User: The target is the perlucin-like protein of Mya arenaria.

Target sequence: MWQLLIIACYIGVQNTQGRTFTLCPDGWLANRGSCYWFGHIETPMDFTTAEEYCRHHSSHLVHVNNSDENDFLKDRLRQLRPSHFWMGLTDELTEGHWVWSDTDTTAPFLNFNPSEQAHSTEDCVIFARNYDYTWADYECSNRVAPLCEMPGWSDPEVAIVG

Starting minibinder: DPYAQAERILRAVPRALADRGGTGVWVDVEADDPDERREIIRELAALARARLAELYGSDPEIELDDRTIWIRVR

This is the structural model for those sequences.
Amino acid sequence: MWQLLIIACYIGVQNTQGRTFTLCPDGWLANRGSCYWFGHIETPMDFTTAEEYCRHHSSHLVHVNNSDENDFLKDRLRQLRPSHFWMGLTDELTEGHWVWSDTDTTAPFLNFNPSEQAHSTEDCVIFARNYDYTWADYECSNRVAPLCEMPGWSDPEVAIVG
Amino acid sequence: DPYAQAERILRAVPRALADRGGTGVWVDVEADDPDERREIIRELAALARARLAELYGSDPEIELDDRTIWIRVR
Repeated sequence: MWQLLIIACYIGVQNTQGRTFTLCPDGWLANRGSCYWFGHIETPMDFTTAEEYCRHHSSHLVHVNNSDENDFLKDRLRQLRPSHFWMGLTDELTEGHWVWSDTDTTAPFLNFNPSEQAHSTEDCVIFARNYDYTWADYECSNRVAPLCEMPGWSDPEVAIVG
Repeated sequence: DPYAQAERILRAVPRALADRGGTGVWVDVEADDPDERREIIRELAALARARLAELYGSDPEIELDDRTIWIRVR
């Protein structure tokens, strides 16, 4: 009797309500805790400029952490005019070791096109329009539209108790 | 309870606009059951129409589908 009441109260208070929605500013597409800005294809930028662009909007070039996020982004990219888009992935510091450029942390999920030749001086990564937005390494000096990401708005009054 | 969830989301909208600026928000609603998600979105749209006009002085612009809702105030 005691255990069932305690479990029900505990389960009813905990997790399900803190993760039910994502709020993003106008112009940013909301998905599962993140906001995404698809840069204008008419204003392409090299990788460094793209990083700075996202940073000026309190964001970063997109981090793709799992297949669900990857599929969401690819579905949206298919709806736009065909264009490559930067993501935040590089191996500039150590060839073949892919990290998120703003945090230098190892990427847990990769989706490179199997036809892509990996042995080049191309240290940056795009969603490649010609590969149905699977990933390709690319020259960081090329000019490509940025894809920015930031966390969804956090309500300071809805803190999760750890 | 879809109504309780919609009310919680509606309370967050003015605070998000005040904190981040702008006049509109995109809302992604996560629910395990698609029918529940749709009901939360419909309740949120109704609450937004009923309450945000008083707060902002004009009726909000609302567009929605089965998963997302966009709410713009003046």

Reply: Every structure and change in binding discussed here is a prediction, not a measurement.

User: Do the binder mutations G to M at position 22 and W to H at position 26 weaken the interaction with the target?

Reply: No, the predicted interaction tightens. G22 has no steady contact, whereas M22 rests against target P25. H26 keeps the tryptophan's backbone pairing with target C24 and its contact with A30, and adds packing on target L29 and a hydrogen bond to the A30 backbone. These gains seem to outweigh contacts lost at target P151 and W153, though neither mutation is isolated. This design becomes the parent, on which the next round builds.

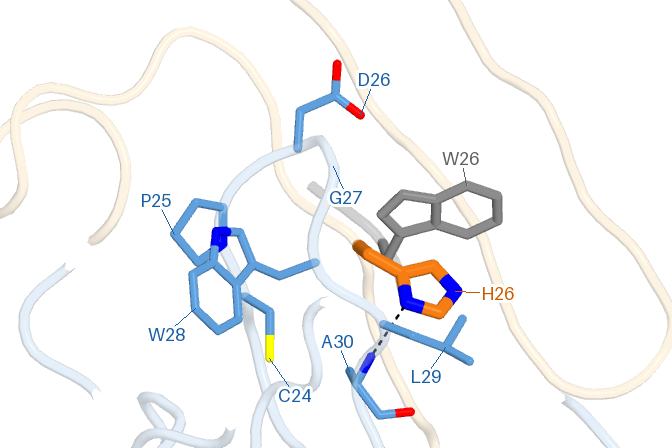
W to H at position 26 beside target C24, L29 and A30, with the old side chain gray, the new one orange and target residues blue. Each close-up shows one of several predicted models, with close polar atoms joined by dashes; the text counts only contacts that most of the models share.

User: Help me understand how D to S at position 1 and D to E at position 32 affect recognition of the target.

Reply: Predicted recognition looks essentially the same. Both positions lie in loops with no steady target contact before or after. The parent stays.

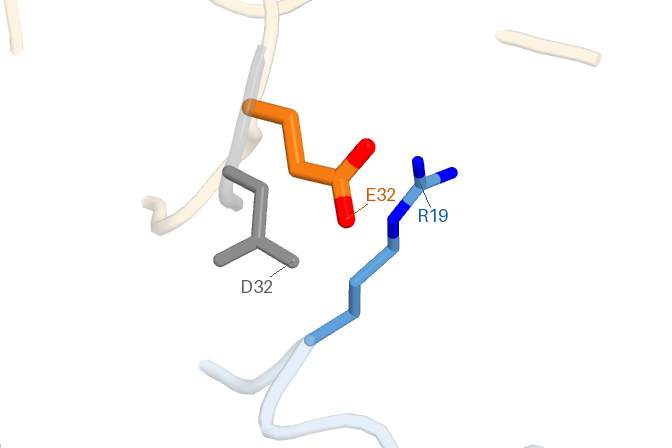
D to E at position 32, with target R19.

User: Rate this combination: R to K at position 15, H to A at position 26, E to Y at position 30 and A to H at position 31.

Reply: Most likely very harmful, by the prediction. The variant cannot be placed reliably on the target, so any explanation rests on the parent, which is kept. Alanine cannot supply the H26 side-chain hydrogen bond, and tyrosine removes a negative charge beside target R32. Binder R15 and A31 have little contact to lose.

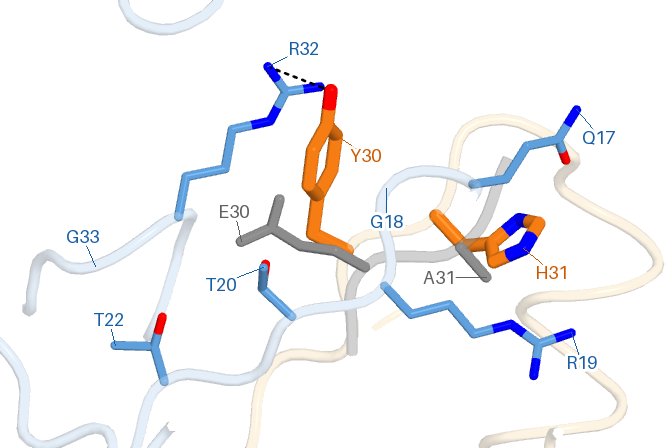
E to Y at position 30 and A to H at position 31, near target R19, T20 and R32.

User: Do Q to M at position 5, A to R at position 18, V to I at position 27 and D to Q at position 28 weaken or strengthen binding?

Reply: They strengthen predicted binding. In the first helix, M5 lies against target R19, T20 and F21, where Q5 makes no lasting contact. In the first strand, the larger I27 reaches target F21 as well as L23, and Q28 keeps the aspartate's contacts while adding a hydrogen bond to target N31. Position 18 stays off the interface. The credit cannot be divided, and all four mutations enter the parent.

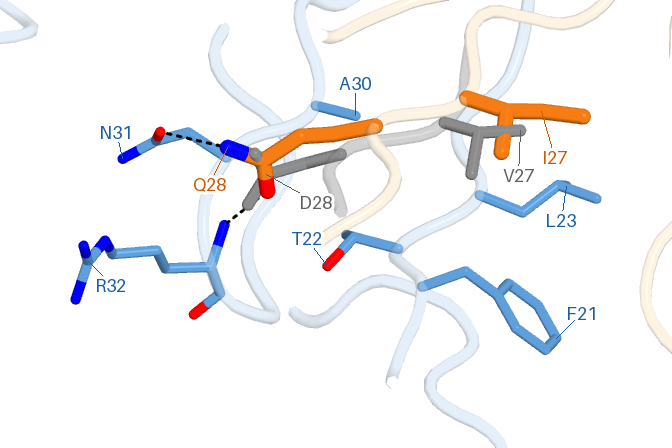
D to Q at position 28 and V to I at position 27, with target F21, L23 and N31.

User: Sort R to Y at position 8 into one of three bins: stronger binder, weaker binder or no change.

Reply: Stronger binder, as modelled. R8, in the first helix, forms salt bridges with target D155 and E157. Tyrosine trades them for packing against target F21 and P156, and binder A12 and R15 also engage that proline. An aromatic ring apparently suits this nonpolar patch better than a charge does. Y8 is carried forward.

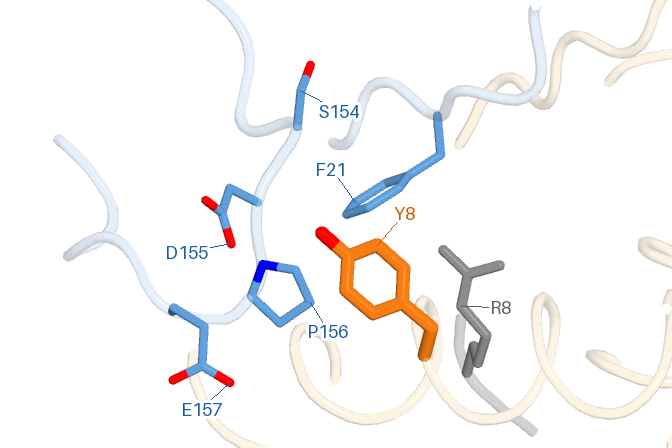
R to Y at position 8, with target F21, D155, P156 and E157.

User: Do Y to R at position 8 and W to Y at position 70 weaken the interaction?

Reply: Yes, they are predicted to weaken it greatly. R8 still meets target P156 but loses F21. In the third strand, Y70 packs against and hydrogen-bonds to target D26, which W70 only grazes, yet the pair still fares poorly. The parent is unchanged.

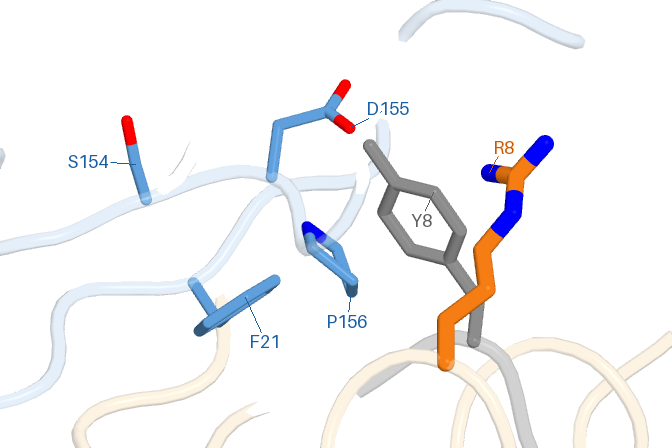
Y to R at position 8, near target F21 and P156.

User: What does D to S at position 33 do to recognition?

Reply: Recognition suffers in the prediction. Neither residue at this loop position holds a target contact, so the effect is presumably indirect. Binder R11 loses its salt bridge to target E157, and binder E36 its packing on target R19, for reasons that are unclear. The parent keeps D33.

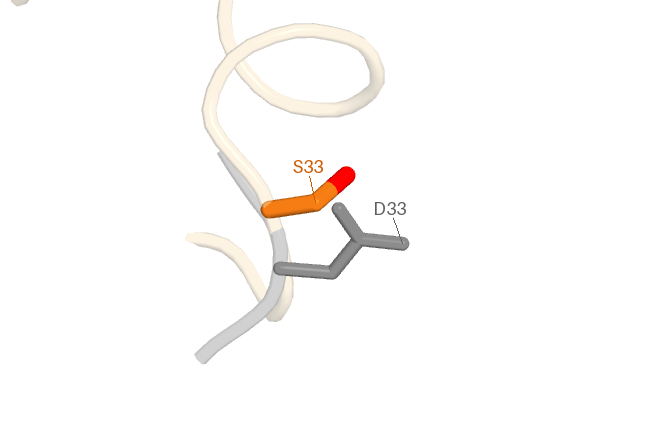
D to S at position 33, with no target residue close enough to draw.

User: How do you rate A to D at position 12, I to A at position 27, D to S at position 32 and E to N at position 36?

Reply: Most likely very harmful to predicted binding, with no dependable bound arrangement. In the parent, A12 sits against target F21 and P156, a poor place for a charge, and I27 covers target F21 and L23, which alanine would struggle to reach. Asparagine cannot keep the salt bridge from binder E36 to target R19, while binder D32 hardly participates. Several losses may combine, and the set is dropped.

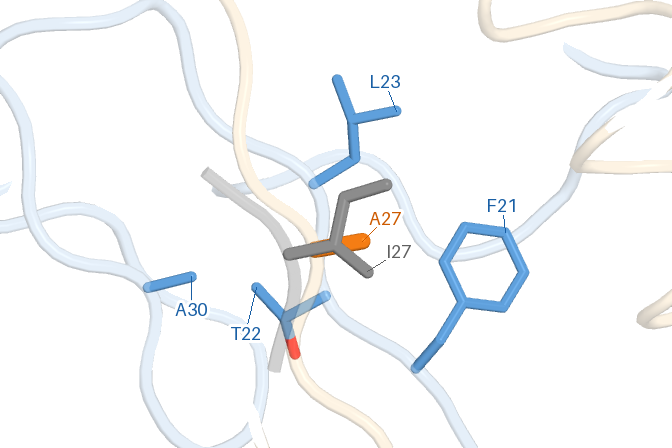
I to A at position 27, laid onto the parent's pose, with target F21 and L23.

User: Does V to A at position 25 weaken or strengthen binding?

Reply: It sharply weakens computed binding. V25, in the first strand, presses on target L23. Alanine only skims target L23 through D26, the binder shifts, and its A12 and R15 lose target P156. The branched side chain probably helps seat the binder, and it stays.

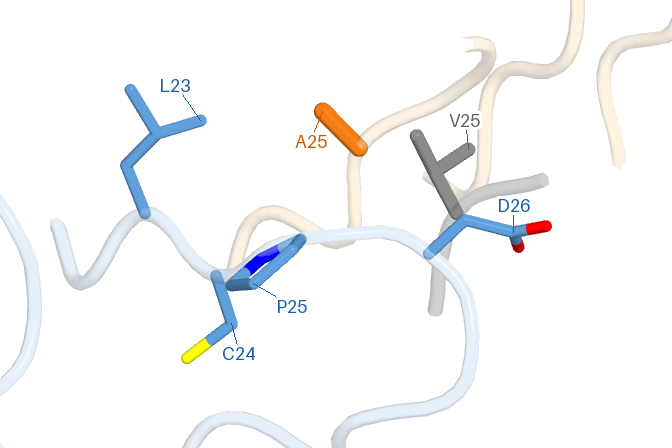
V to A at position 25, with target L23, C24, P25 and D26.

User: Which bin fits W to Y at position 70 alone: stronger, weaker or no change?

Reply: A much weaker binder is predicted. W70 only brushes target D26 and L29, and Y70 makes no steady contact here, so direct contacts do not explain the size of the drop. The binder shifts, suggesting that the larger ring supports its shape or orientation. This mutation could also account for much of the loss in the earlier round pairing it with R8. W70 remains.

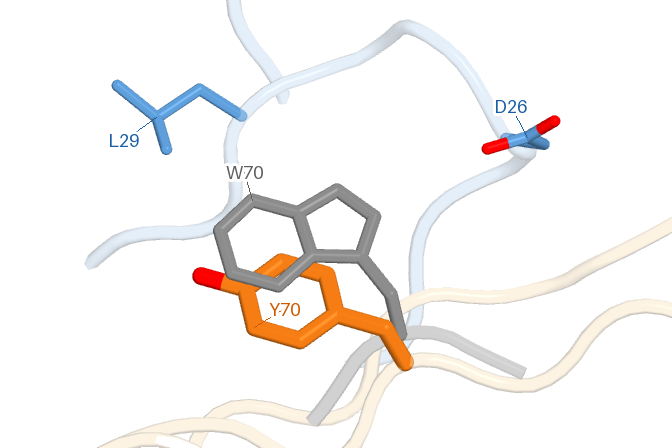
W to Y at position 70, near target D26 and L29.

User: Does Q to V at position 28 weaken the interaction?

Reply: Yes, the modelled interaction is far weaker. Valine preserves the backbone pairing with target T22 and packing on A30, but lacks the amide that hydrogen-bonds to target N31 and the R32 backbone. The binder moves, and its M5 and Y8 lose contacts. Polar reach seems to matter more here than valine's preference for strands, so the parent keeps Q28.

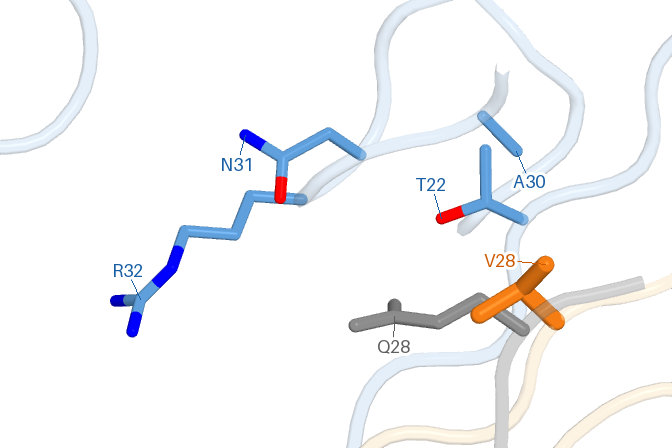
Q to V at position 28, with target T22, A30, N31 and R32.

User: I wonder how M to I at position 5 affects recognition.

Reply: Recognition is expected to suffer. In the parent, M5 spans target R19 and T20, while I5 meets only R19. Isoleucine is similarly hydrophobic but shorter and branched near the backbone, which may limit its reach. Binder Y8 also moves from target P156 to V158. M5 is retained.

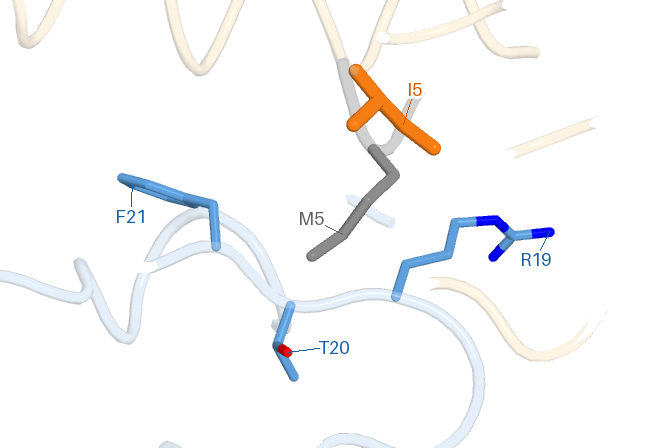
M to I at position 5, with target R19, T20 and F21.

User: Rate R to H at position 15, A to Q at position 16, I to L at position 27 and V to I at position 29.

Reply: Very harmful, the prediction suggests. H15 loses the arginine's hydrogen bond to the target P156 backbone, and Q16 meets target L23 where alanine meets W153. L27 holds target L23 but lets go of F21, hinting that side-chain shape matters there. Position 29 stays marginal. No single mutation can be blamed, and none is kept.

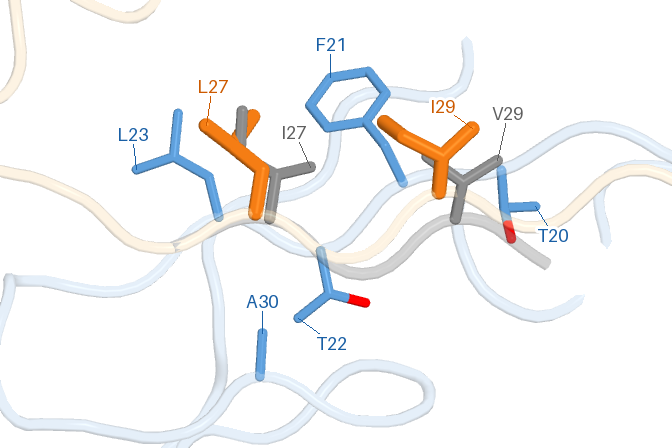
I to L at position 27 and V to I at position 29, with target T20, F21 and L23.

User: Do Y to R at position 8 and D to S at position 33 together weaken or strengthen binding?

Reply: They weaken predicted binding. R8 makes only glancing contact with target F21 and D155, in place of the tyrosine's packing on F21 and P156. S33 again stays off the target. This agrees with the single-mutation rounds favoring Y8 and D33, and the parent stands.

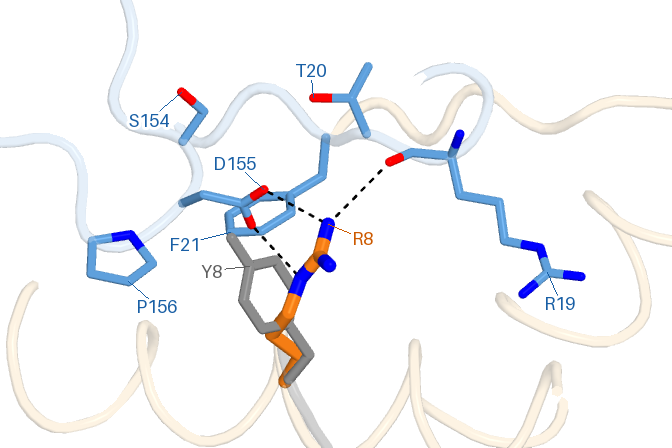
Y to R at position 8, with target F21, D155 and P156.

User: Sort A to L at position 16 with R to I at position 20: stronger, weaker or no change?

Reply: Much weaker, as computed. L16 adds target L23 to the alanine's contact with W153. However, I20 loses the arginine's packing on target I160 and hydrogen bond to its backbone, and binder A12 comes away from target F21 and P156. Either the lost arginine or the added bulk could unseat the helix. Neither mutation is adopted.

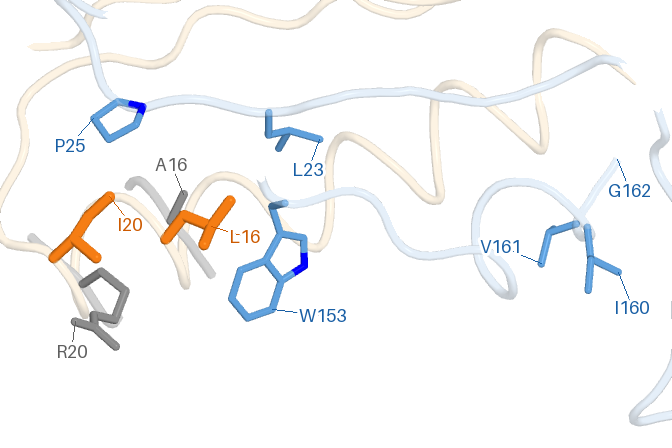
A to L at position 16 and R to I at position 20, with target L23, W153 and I160.

User: Do I to M at position 9 and A to Q at position 31 weaken the interaction?

Reply: Yes, the predicted interaction weakens a great deal. I9 packs from the first helix onto target F21, whereas M9 finds no steady partner, and binder Y8, A12 and R15 lose target P156. Loop position 31 stays peripheral, making position 9 the likelier cause, though it is not tested alone. The parent is kept.

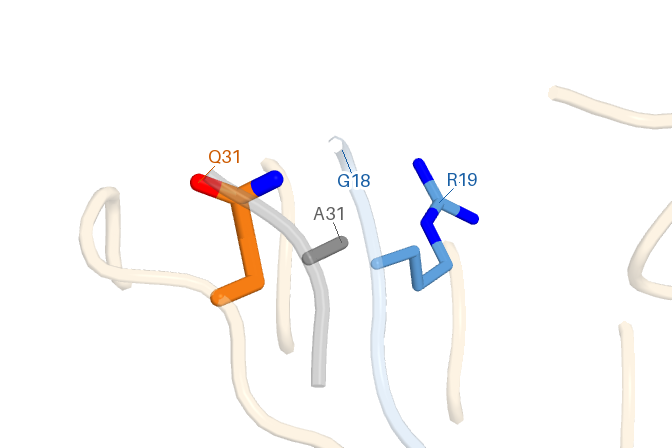
A to Q at position 31, near target G18 and R19.

User: Which design is best overall, and what does this target want from a binder?

Reply: The best is the parent from the fifth round, predicted to bind far better than the start, with a confidently modelled interface. It carries M5, Y8, R18, M22, H26, I27 and Q28.

Final sequence: DPYAMAEYILRAVPRALRDRGMTGVHIQVEADDPDERREIIRELAALARARLAELYGSDPEIELDDRTIWIRVR

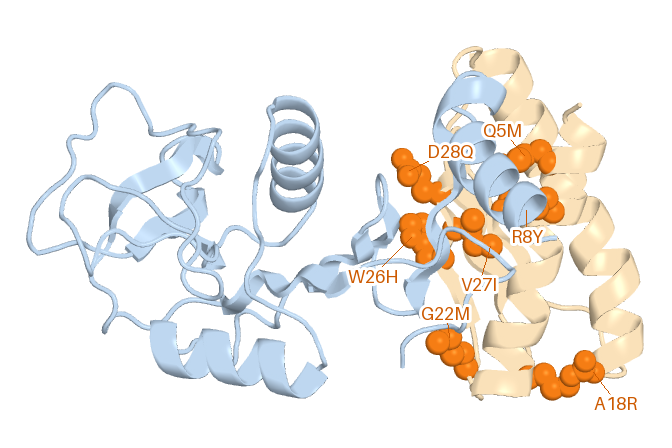
The final complex, with the target pale blue, the binder pale orange and side chains that differ from the start as orange spheres.

The predictions favor a binder strand whose G24, H26, Q28 and E30 pair backbone to backbone with target D26, C24, T22 and T20. Its polar side chains add to that pairing: H26 hydrogen-bonds to target A30, Q28 to target N31 and R32, and E30 forms a salt bridge with target R32. On the strand's other face, they favor the branched, hydrophobic V25 and I27 against target L23, with I27 also reaching F21.

The first helix completes the nonpolar cover, with an aromatic Y8, a branched I9 and a small A12 around target F21, and a long M5 over target R19 and T20. At the edges, binder R15 and R20 hydrogen-bond to the target backbone, while binder R11, E36 and R72 meet opposite charges at target E157, R19 and D26.

The predictions disfavor alanine at binder position 25, valine at 28, isoleucine at 5 and arginine at 8. Less certainly, since the mutations come in groups, they disfavor a charge at 12 or replacing I9 or I27. They also favor keeping W70 and D33, which shows that a residue with little target contact is not always free to change.